A phenylalanine on a loop of the target is the landmark of this site, with methionines and several lysines nearby. The target is a TfoX N-terminal domain-containing protein from Bacteroidota, possibly just one domain of it. All structures and binding outcomes here are computed, and none is measured.

Target sequence: MTKAEEFFIQLTSEIPEVERGKMFGSLCMKTPNGKSAAMFWKDNIVVKLSKELSEEALSLEGTKLFEPMEGKPMKEWVQIPFKHKDKWKKFAIISVASVQILKKKVQGKKKK

Starting binder sequence: QKLTEEEFDAFNRRLFEILLKILGSFMKSGKASAEELISFIRKTISRYKKLAKAQGLDSPEVMQDLDDMRDMLIELIRDNSQ

The predicted pose of the binder on its target:
């Protein structure tokens, strides 16, 4: 387990209204409506942010739209390097608030 | 014989990486429509969910991980198709 993964785990425990989950076999932060607000990816956090909310995050050096396939960025997922770990909590909280508004399957509501 | 949580996590990471490579090849070819690529992803994840169930890997967490993978790959296709 890397330092970044340990930090992500601790951060998940500090953020209200999220539970630890899995995305692609990696850690993520799940909101009560079953949506993922953030995931851990190769020592980065990847946060779901609208275009308007992402502008501040993208100003951080080395931060970019999530690009799991080269040359094909995802418009609403922002990848923030571990060197900005002090900013991860802020953007994760923003994402949690944002994704709880989105409509999705209600399978997360079955579980508490 | 059932997989451990660690084995399953590694398997899903590899599945995601393999699907990204296959999808990238299709998109590079220029002949597949967004609808065809989305159909491919849906069929592949559905088949994989059936295989996971056959191995006893049908917990809600496992099924949710595969659903999230499907949804993210579809989002990727749509973000880059127009």
């Amino acid at each position: 387990m890397t330092k970044a993964e340990e930090f992500f785990i601790q951060l998940t425990s500090e953020i209200p209204e999220v539970e630890r989950g899995k995305m692609f076999g990696s850690l993520c932060m799940k909101t009560p409506n079953g949506k993922s607000a953030a995931m851990f990816w190769k020592d980065n956090i990847v946060v779901k942010l609208s275009k308007e909310l992402s502008e501040e995050a993208l100003s951080l050096e080395g931060t970019k739209l999530f690009e799991p396939m080269e040359g094909k960025p995802m418009k609403e997922w922002v990848q923030i390097p571990f060197k900005h770990k002090d900013k991860w909590k802020k953007f994760a909280i923003i994402s949690v608030a944002s994704v709880q508004i989105l409509k999705k399957k209600v399978q997360g509501k079955k579980k508490k | 014989q059932k997989l451990t949580e660690e084995e399953f996590d590694a398997f899903n990471r590899r599945l995601f990486e393999i699907l990204l490579k296959i999808l990238g090849s299709f998109m590079k070819s220029g002949k597949a429509s967004a609808e065809e690529l989305i159909s491919f992803i849906r069929k592949t994840i559905s088949r994989y969910k059936k295989l996971a169930k056959a191995q006893g890997l049908d917990s809600p967490e496992v099924m949710q991980d595969l659903d999230d993978m499907r949804d993210m790959l579809i989002e990727l296709i749509r973000d880059n198709s127009q």

The binder is helical and meets the target with helices 1 and 3. Every edit is to the binder, and each candidate is compared with the template, the best design so far.

Is V62->A with Q64->N and D68->E an upgrade? Yes, a predicted upgrade, and it becomes the template. On helix 3, D68 already pairs with target K30 and lies against M23. The longer E68 keeps both and reaches target K35 and S36, hydrogen bonding to the latter. N64 adds a hydrogen bond to the target's G34 backbone, while position 62 makes no lasting contact. The richer polar network plausibly helps, though the edits share the credit.

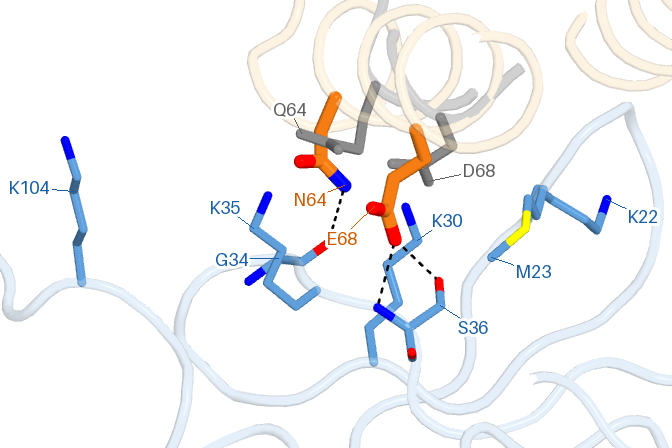
D68->E and Q64->N near target K30, G34 and S36, with old side chains gray, new ones orange and target residues blue. Each close-up shows one of several predicted models, with close polar atoms joined by dashes; the text follows the consensus of the predictions, so the two can differ.

What do R13->V, L23->R and E68->N do to affinity? They sharply reduce predicted affinity. On helix 1, V13 gives up arginine's hydrogen bond to the target's G25 backbone, while R23 settles against target M69. N68 still hydrogen bonds to target S36 but, being neutral, cannot form the K30 salt bridge. These polar losses probably outweigh the added packing.

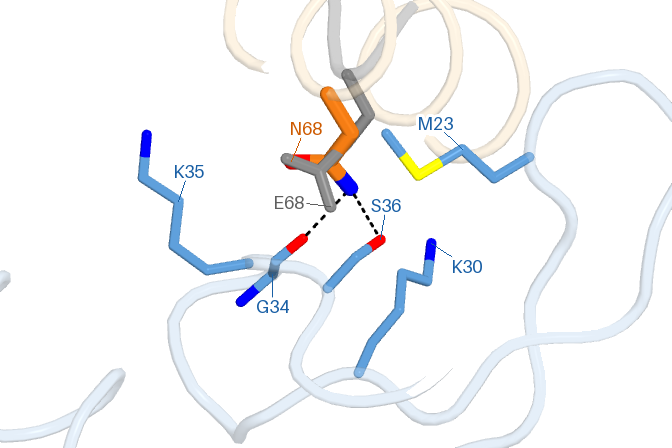
E68->N beside target K30, G34 and S36.

Would a candidate with M72->G and E75->M outcompete the template? No, it is expected to lose badly. Binder M72 fills a hydrophobic pocket lined by target M23, F24, F66, M74 and W77, which glycine leaves nearly empty. Methionine at 75 keeps contact with target M74 but loses the K48 salt bridge and the W77 hydrogen bond. Either loss could be costly.

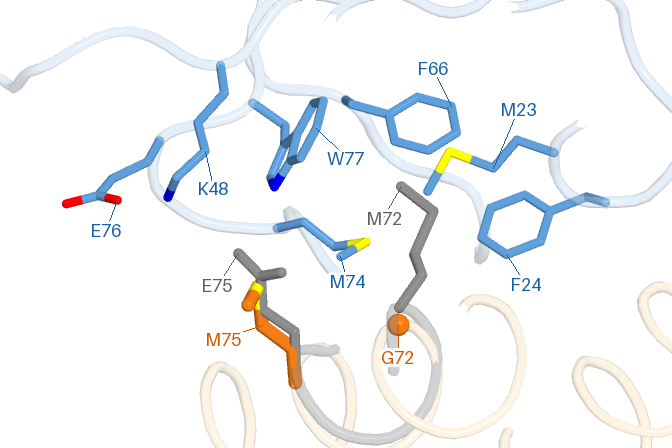
M72->G and E75->M among target F24, K48, M74 and W77.

What happens if we go with F16->M, L23->R and M69->W? Predicted binding gets much weaker. Binder F16 rests against target F24, W41 and P68, whereas M16 finds no stable partner. R23 again meets target M69. Binder W69 touches only target F24, just as methionine does, so its bulk brings no new partner and may be hard to accommodate.

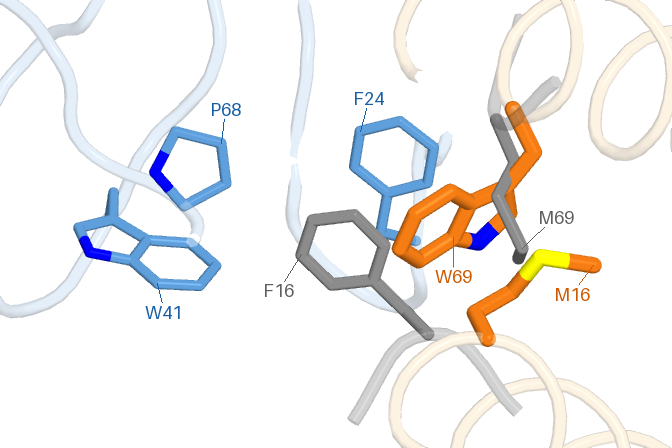
F16->M and M69->W near target F24, W41 and P68.

What verdict would you give L20->N, M27->I and N80->D? Strongly unfavourable, by prediction. N20 still sits against target P68 and M69, but a polar amide is probably a poor match for those nonpolar side chains. Position 27 shifts from target M69 to K72. At the end of helix 3, D80 gains a salt bridge with target K72 but loses asparagine's hydrogen bond to the P73 backbone.

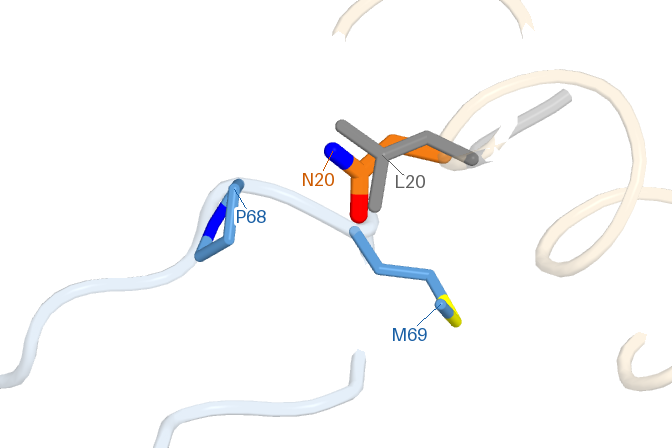
L20->N beside target P68 and M69.

Could you tell me whether E75->N with N80->L tends to improve or spoil binding? It is predicted to spoil it severely. The shorter, neutral N75 loses glutamate's links to target K48, M74 and W77. L80 still touches target K72 but has no side-chain donor for the P73 backbone. The binder shifts position, suggesting that these polar contacts help hold helix 3 in register.

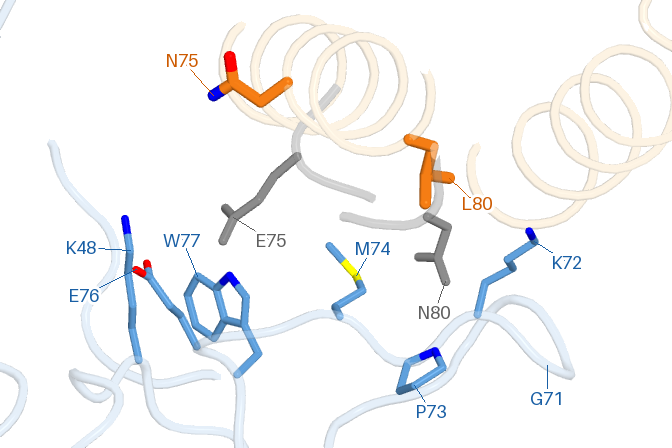
E75->N and N80->L near target K48, K72, P73 and W77.

Is F16->G with M72->F an upgrade? Yes, predicted binding improves, and this candidate becomes the template. F72 meets the same target residues as methionine, and its rigid ring may fit better among F24, F66 and W77. G16 gives up most of the old ring's contacts, while binder L73 now reaches target F24. An aromatic at 16 thus appears dispensable here, although neither edit is tested alone.

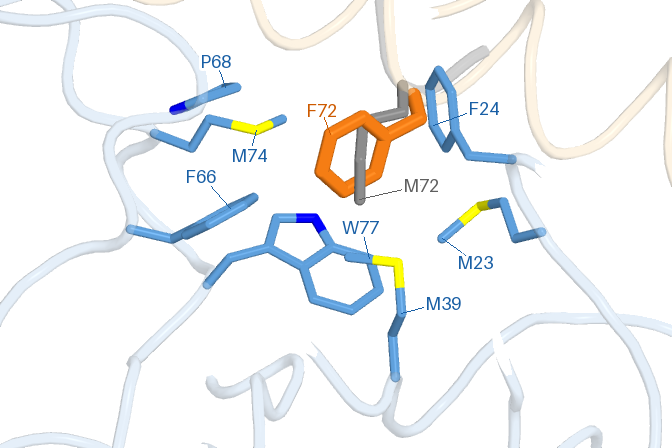
M72->F among target M23, F24, F66, M74 and W77.

What do E17->D, I45->V and M69->A do to affinity? Computed affinity falls steeply. Positions 17 and 45, on helices 1 and 2, have no lasting target contact before or after. A69 still touches target F24 but offers less nonpolar surface, and binder E68 loses some of its hold on target M23 and S36. Thinner packing, at the interface or within the binder, may be responsible.

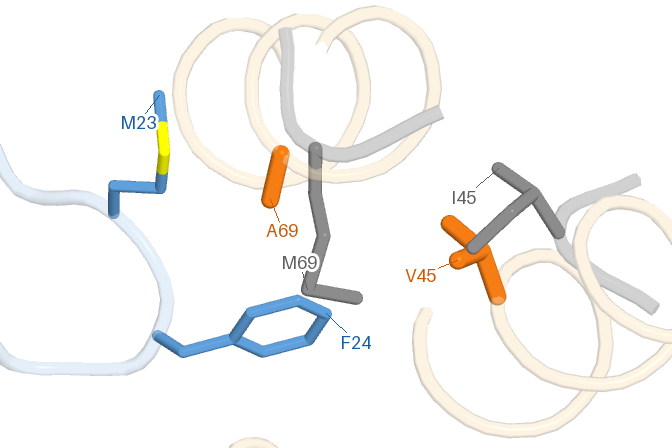
M69->A and I45->V, shown with target M23 and F24.

Would N12->Q, E36->Q and E68->D outcompete the template? No, the candidate is expected to lose. N12 only grazes target F24 and G25, and neither Q12 nor Q36 holds a contact. D68 pairs with target K30 and K35 and keeps its S36 hydrogen bonds, but leaves M23. Binder D9 also loses its salt bridge to target K22, so the cost may be spread across both helices.

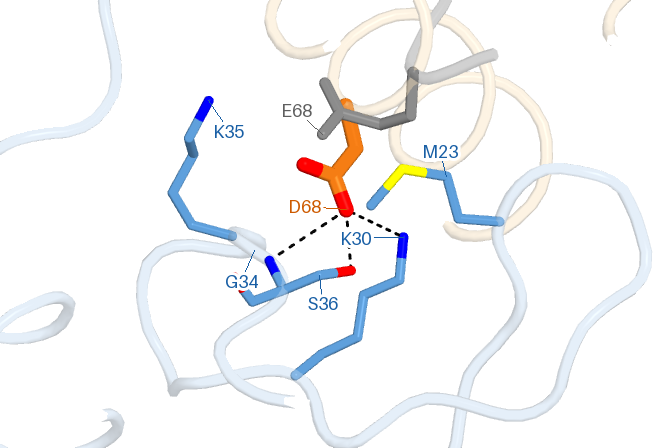
E68->D beside target M23, K30, K35 and S36.

What happens with N12->Q, E68->D and L73->M? Modelled binding gets far weaker. Q12 gains a hydrogen bond to the target's G25 backbone, D68 pairs with target K30 in place of K35, and M73 touches target F24 as leucine does. Binder N64 loses its hydrogen bond to target K30, but these modest changes do not explain so large a drop.

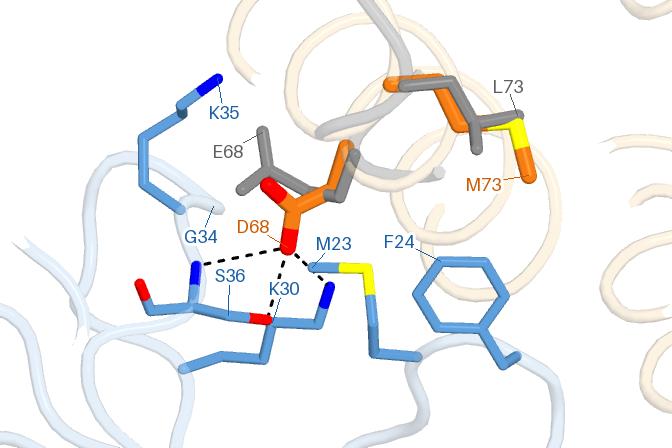
E68->D and L73->M near target M23, F24, K30 and S36.

What verdict would you give D65->W, E68->W and N80->Y? Very unfavourable in the prediction. In the template, D65 and E68 pair with target K30 and K35, and N80 hydrogen bonds to the target's P73 backbone. Large aromatics remove both charges and probably crowd the surface. The candidate cannot be placed reliably on the target, so its new contacts are unknown.

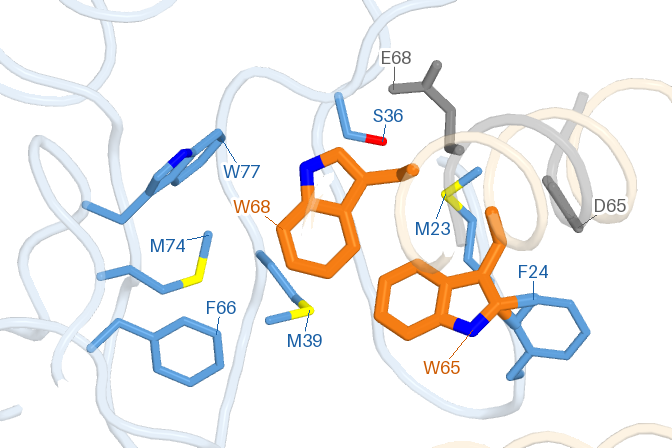
E68->W and D65->W, shown with target M23, F24 and S36.

Do D9->E, E61->T and D71->I tend to improve or spoil binding? They spoil predicted binding considerably. E9 keeps the salt bridge to target K22, and T61 gains contact with that lysine. I71, however, replaces a salt bridge to target K35 with a glancing touch, and binder N64 loosens from target K30 and G34. Weaker pairing along this lysine-rich edge is a plausible cause.

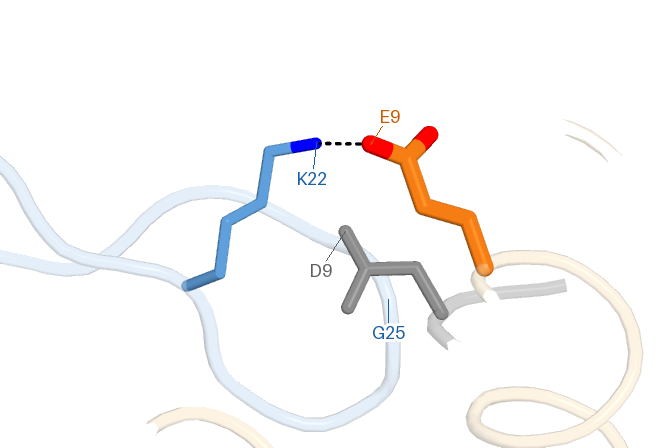
D9->E beside target K22 and G25.

Is N12->Q with E35->D an upgrade? No, a large predicted downgrade. Q12 loses asparagine's faint contact with target F24 and G25, and position 35 on helix 2 engages the target in neither form. Binder R13 and N64 lose hydrogen bonds to target G25 and K30. The effect may be indirect, since aspartate supports helices less well than glutamate.

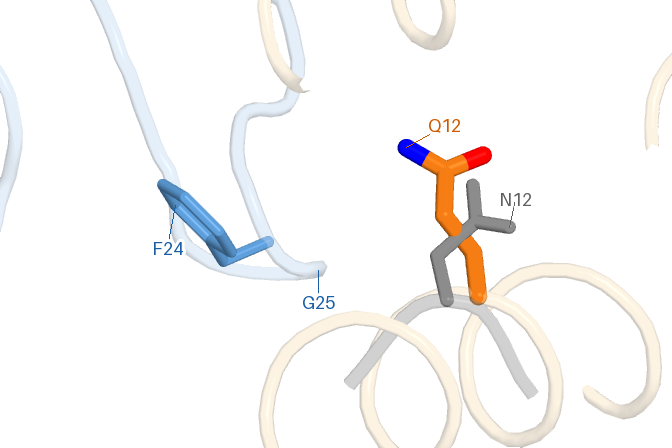
N12->Q beside target F24 and G25.

What do R13->I, E68->R and D79->P do to affinity? They greatly reduce it in the model. I13 touches target G25 without hydrogen bonding to it. R68 reaches the target's K22 backbone but puts a positive charge near K30 and abandons K35 and S36. P79 loses contact with target M74 and K75 and may distort helix 3. The binder moves, consistent with disruption at several anchors.

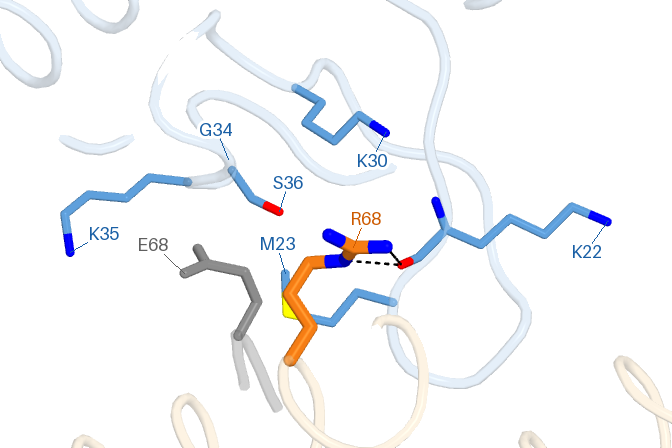
E68->R near target K22, K30, K35 and S36.

Would N12->Q with E68->D outcompete the template? No, it is predicted to lose. Q12 now contacts target M23 and F24, and D68 keeps the S36 hydrogen bonds while pairing with target K30 instead of K35. Binder N64 loses its bond to that same K30. The earlier candidates containing this pair offer a comparison: adding E36->Q gives a similar setback, whereas adding L73->M gives a much deeper one, suggesting that leucine suits position 73 better.

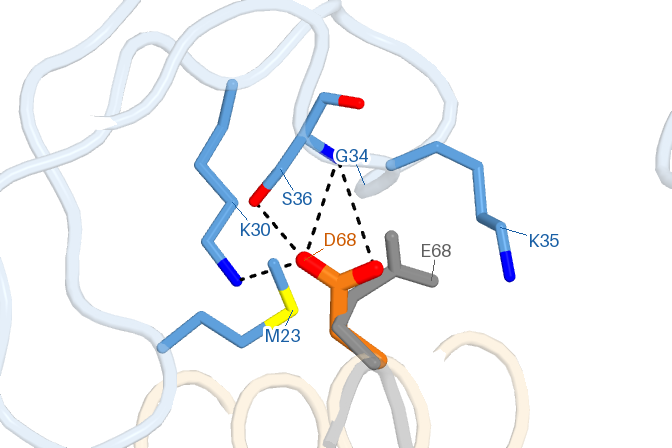
E68->D among target M23, K30, K35 and S36.

What happens if we go with N12->D, F72->M and N80->D? Predicted binding weakens greatly. D12 only brushes target G25. Methionine at 72 stays in the pocket but misses target F66, and D80 again trades the target's P73 backbone for a K72 salt bridge. The result fits a preference for F72 and N80 without separating their contributions.

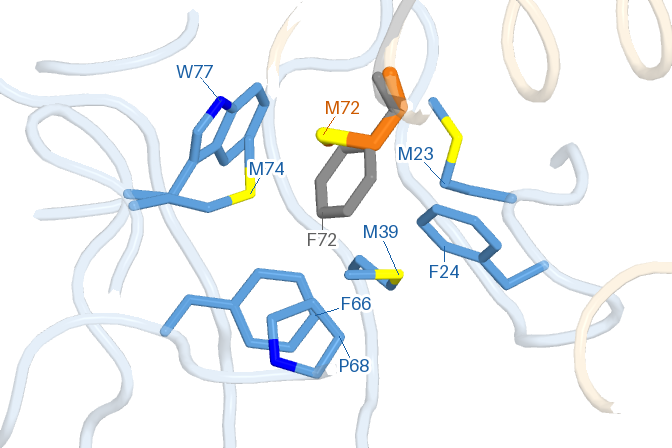
F72->M among target F24, F66, M74 and W77.

What verdict would you give G16->R, E68->L and L76->F? Unfavourable, as computed binding goes down. R16 reaches target F24 and W41, and F76 keeps leucine's contacts with target P68, K72 and M74. L68 lies against target M23, K30, K35 and S36 but can make neither salt bridges nor side-chain hydrogen bonds. The extra packing apparently fails to make up for them.

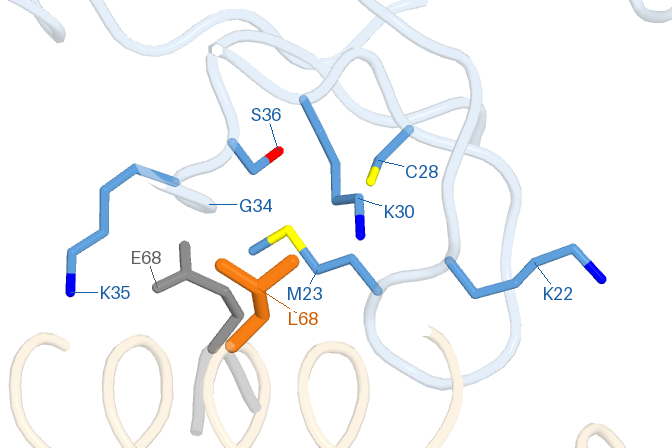
E68->L beside target M23, K30, K35 and S36.

Could you say whether D9->P, E68->A and N80->Q tend to improve or spoil binding? They are expected to spoil it badly. P9 loses the salt bridge to target K22 and may strain helix 1. A68 keeps only target M23, and binder N64 leaves target G34. Q80 preserves asparagine's contacts with target K72 and P73, so the other edits are likelier causes.

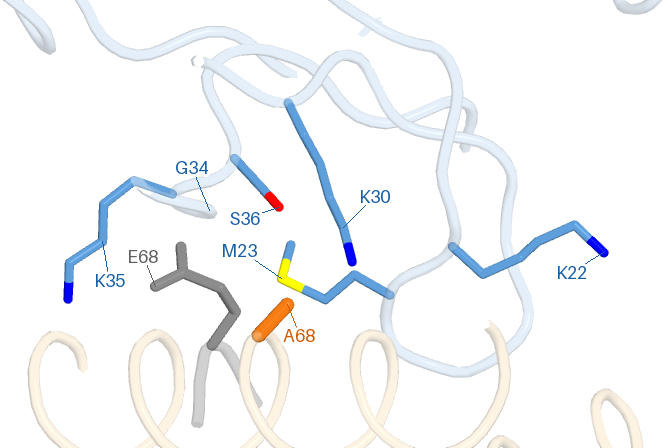
E68->A near target M23, K30, K35 and S36.

The best design overall carries V62->A, Q64->N, D68->E, F16->G and M72->F, and is predicted to bind far better than the starting binder, with a confidently modelled interface.

Final binder sequence: QKLTEEEFDAFNRRLGEILLKILGSFMKSGKASAEELISFIRKTISRYKKLAKAQGLDSPEAMNDLDEMRDFLIELIRDNSQ

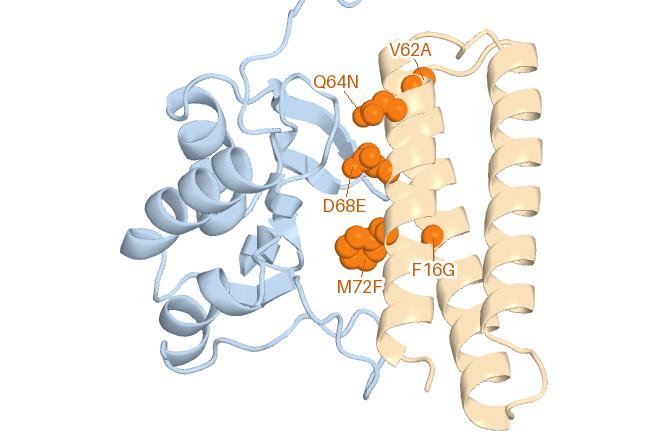
The final complex, with the target pale blue, the binder pale orange and side chains that differ from the start as orange spheres.

The predictions favor a hydrophobic center bordered by acidic and hydrogen-bonding side chains, mostly on helix 3. Binder F72 fills the pocket of target M23, F24, F66, M74 and W77. Binder M69 and L73 cover target F24, while L20, M27 and L76 supply nonpolar contact along the target's P68 to M74 loop.

Around that center, the favored acids are binder D9 for target K22, D65 for K30, E68 and D71 for K35, and E75 for K48. E68 also hydrogen bonds to target S36, and E75 to W77. Binder R13, N64, D79 and N80 hydrogen bond to the target backbone at G25, G34, K75 and P73, respectively.

Because edits come in groups, these preferences remain inferences. The predictions argue against emptying the pocket, shortening or neutralizing the glutamates at 68 and 75, placing positive charge or large aromatics against the lysine-rich edge, and putting proline into the contacting helices.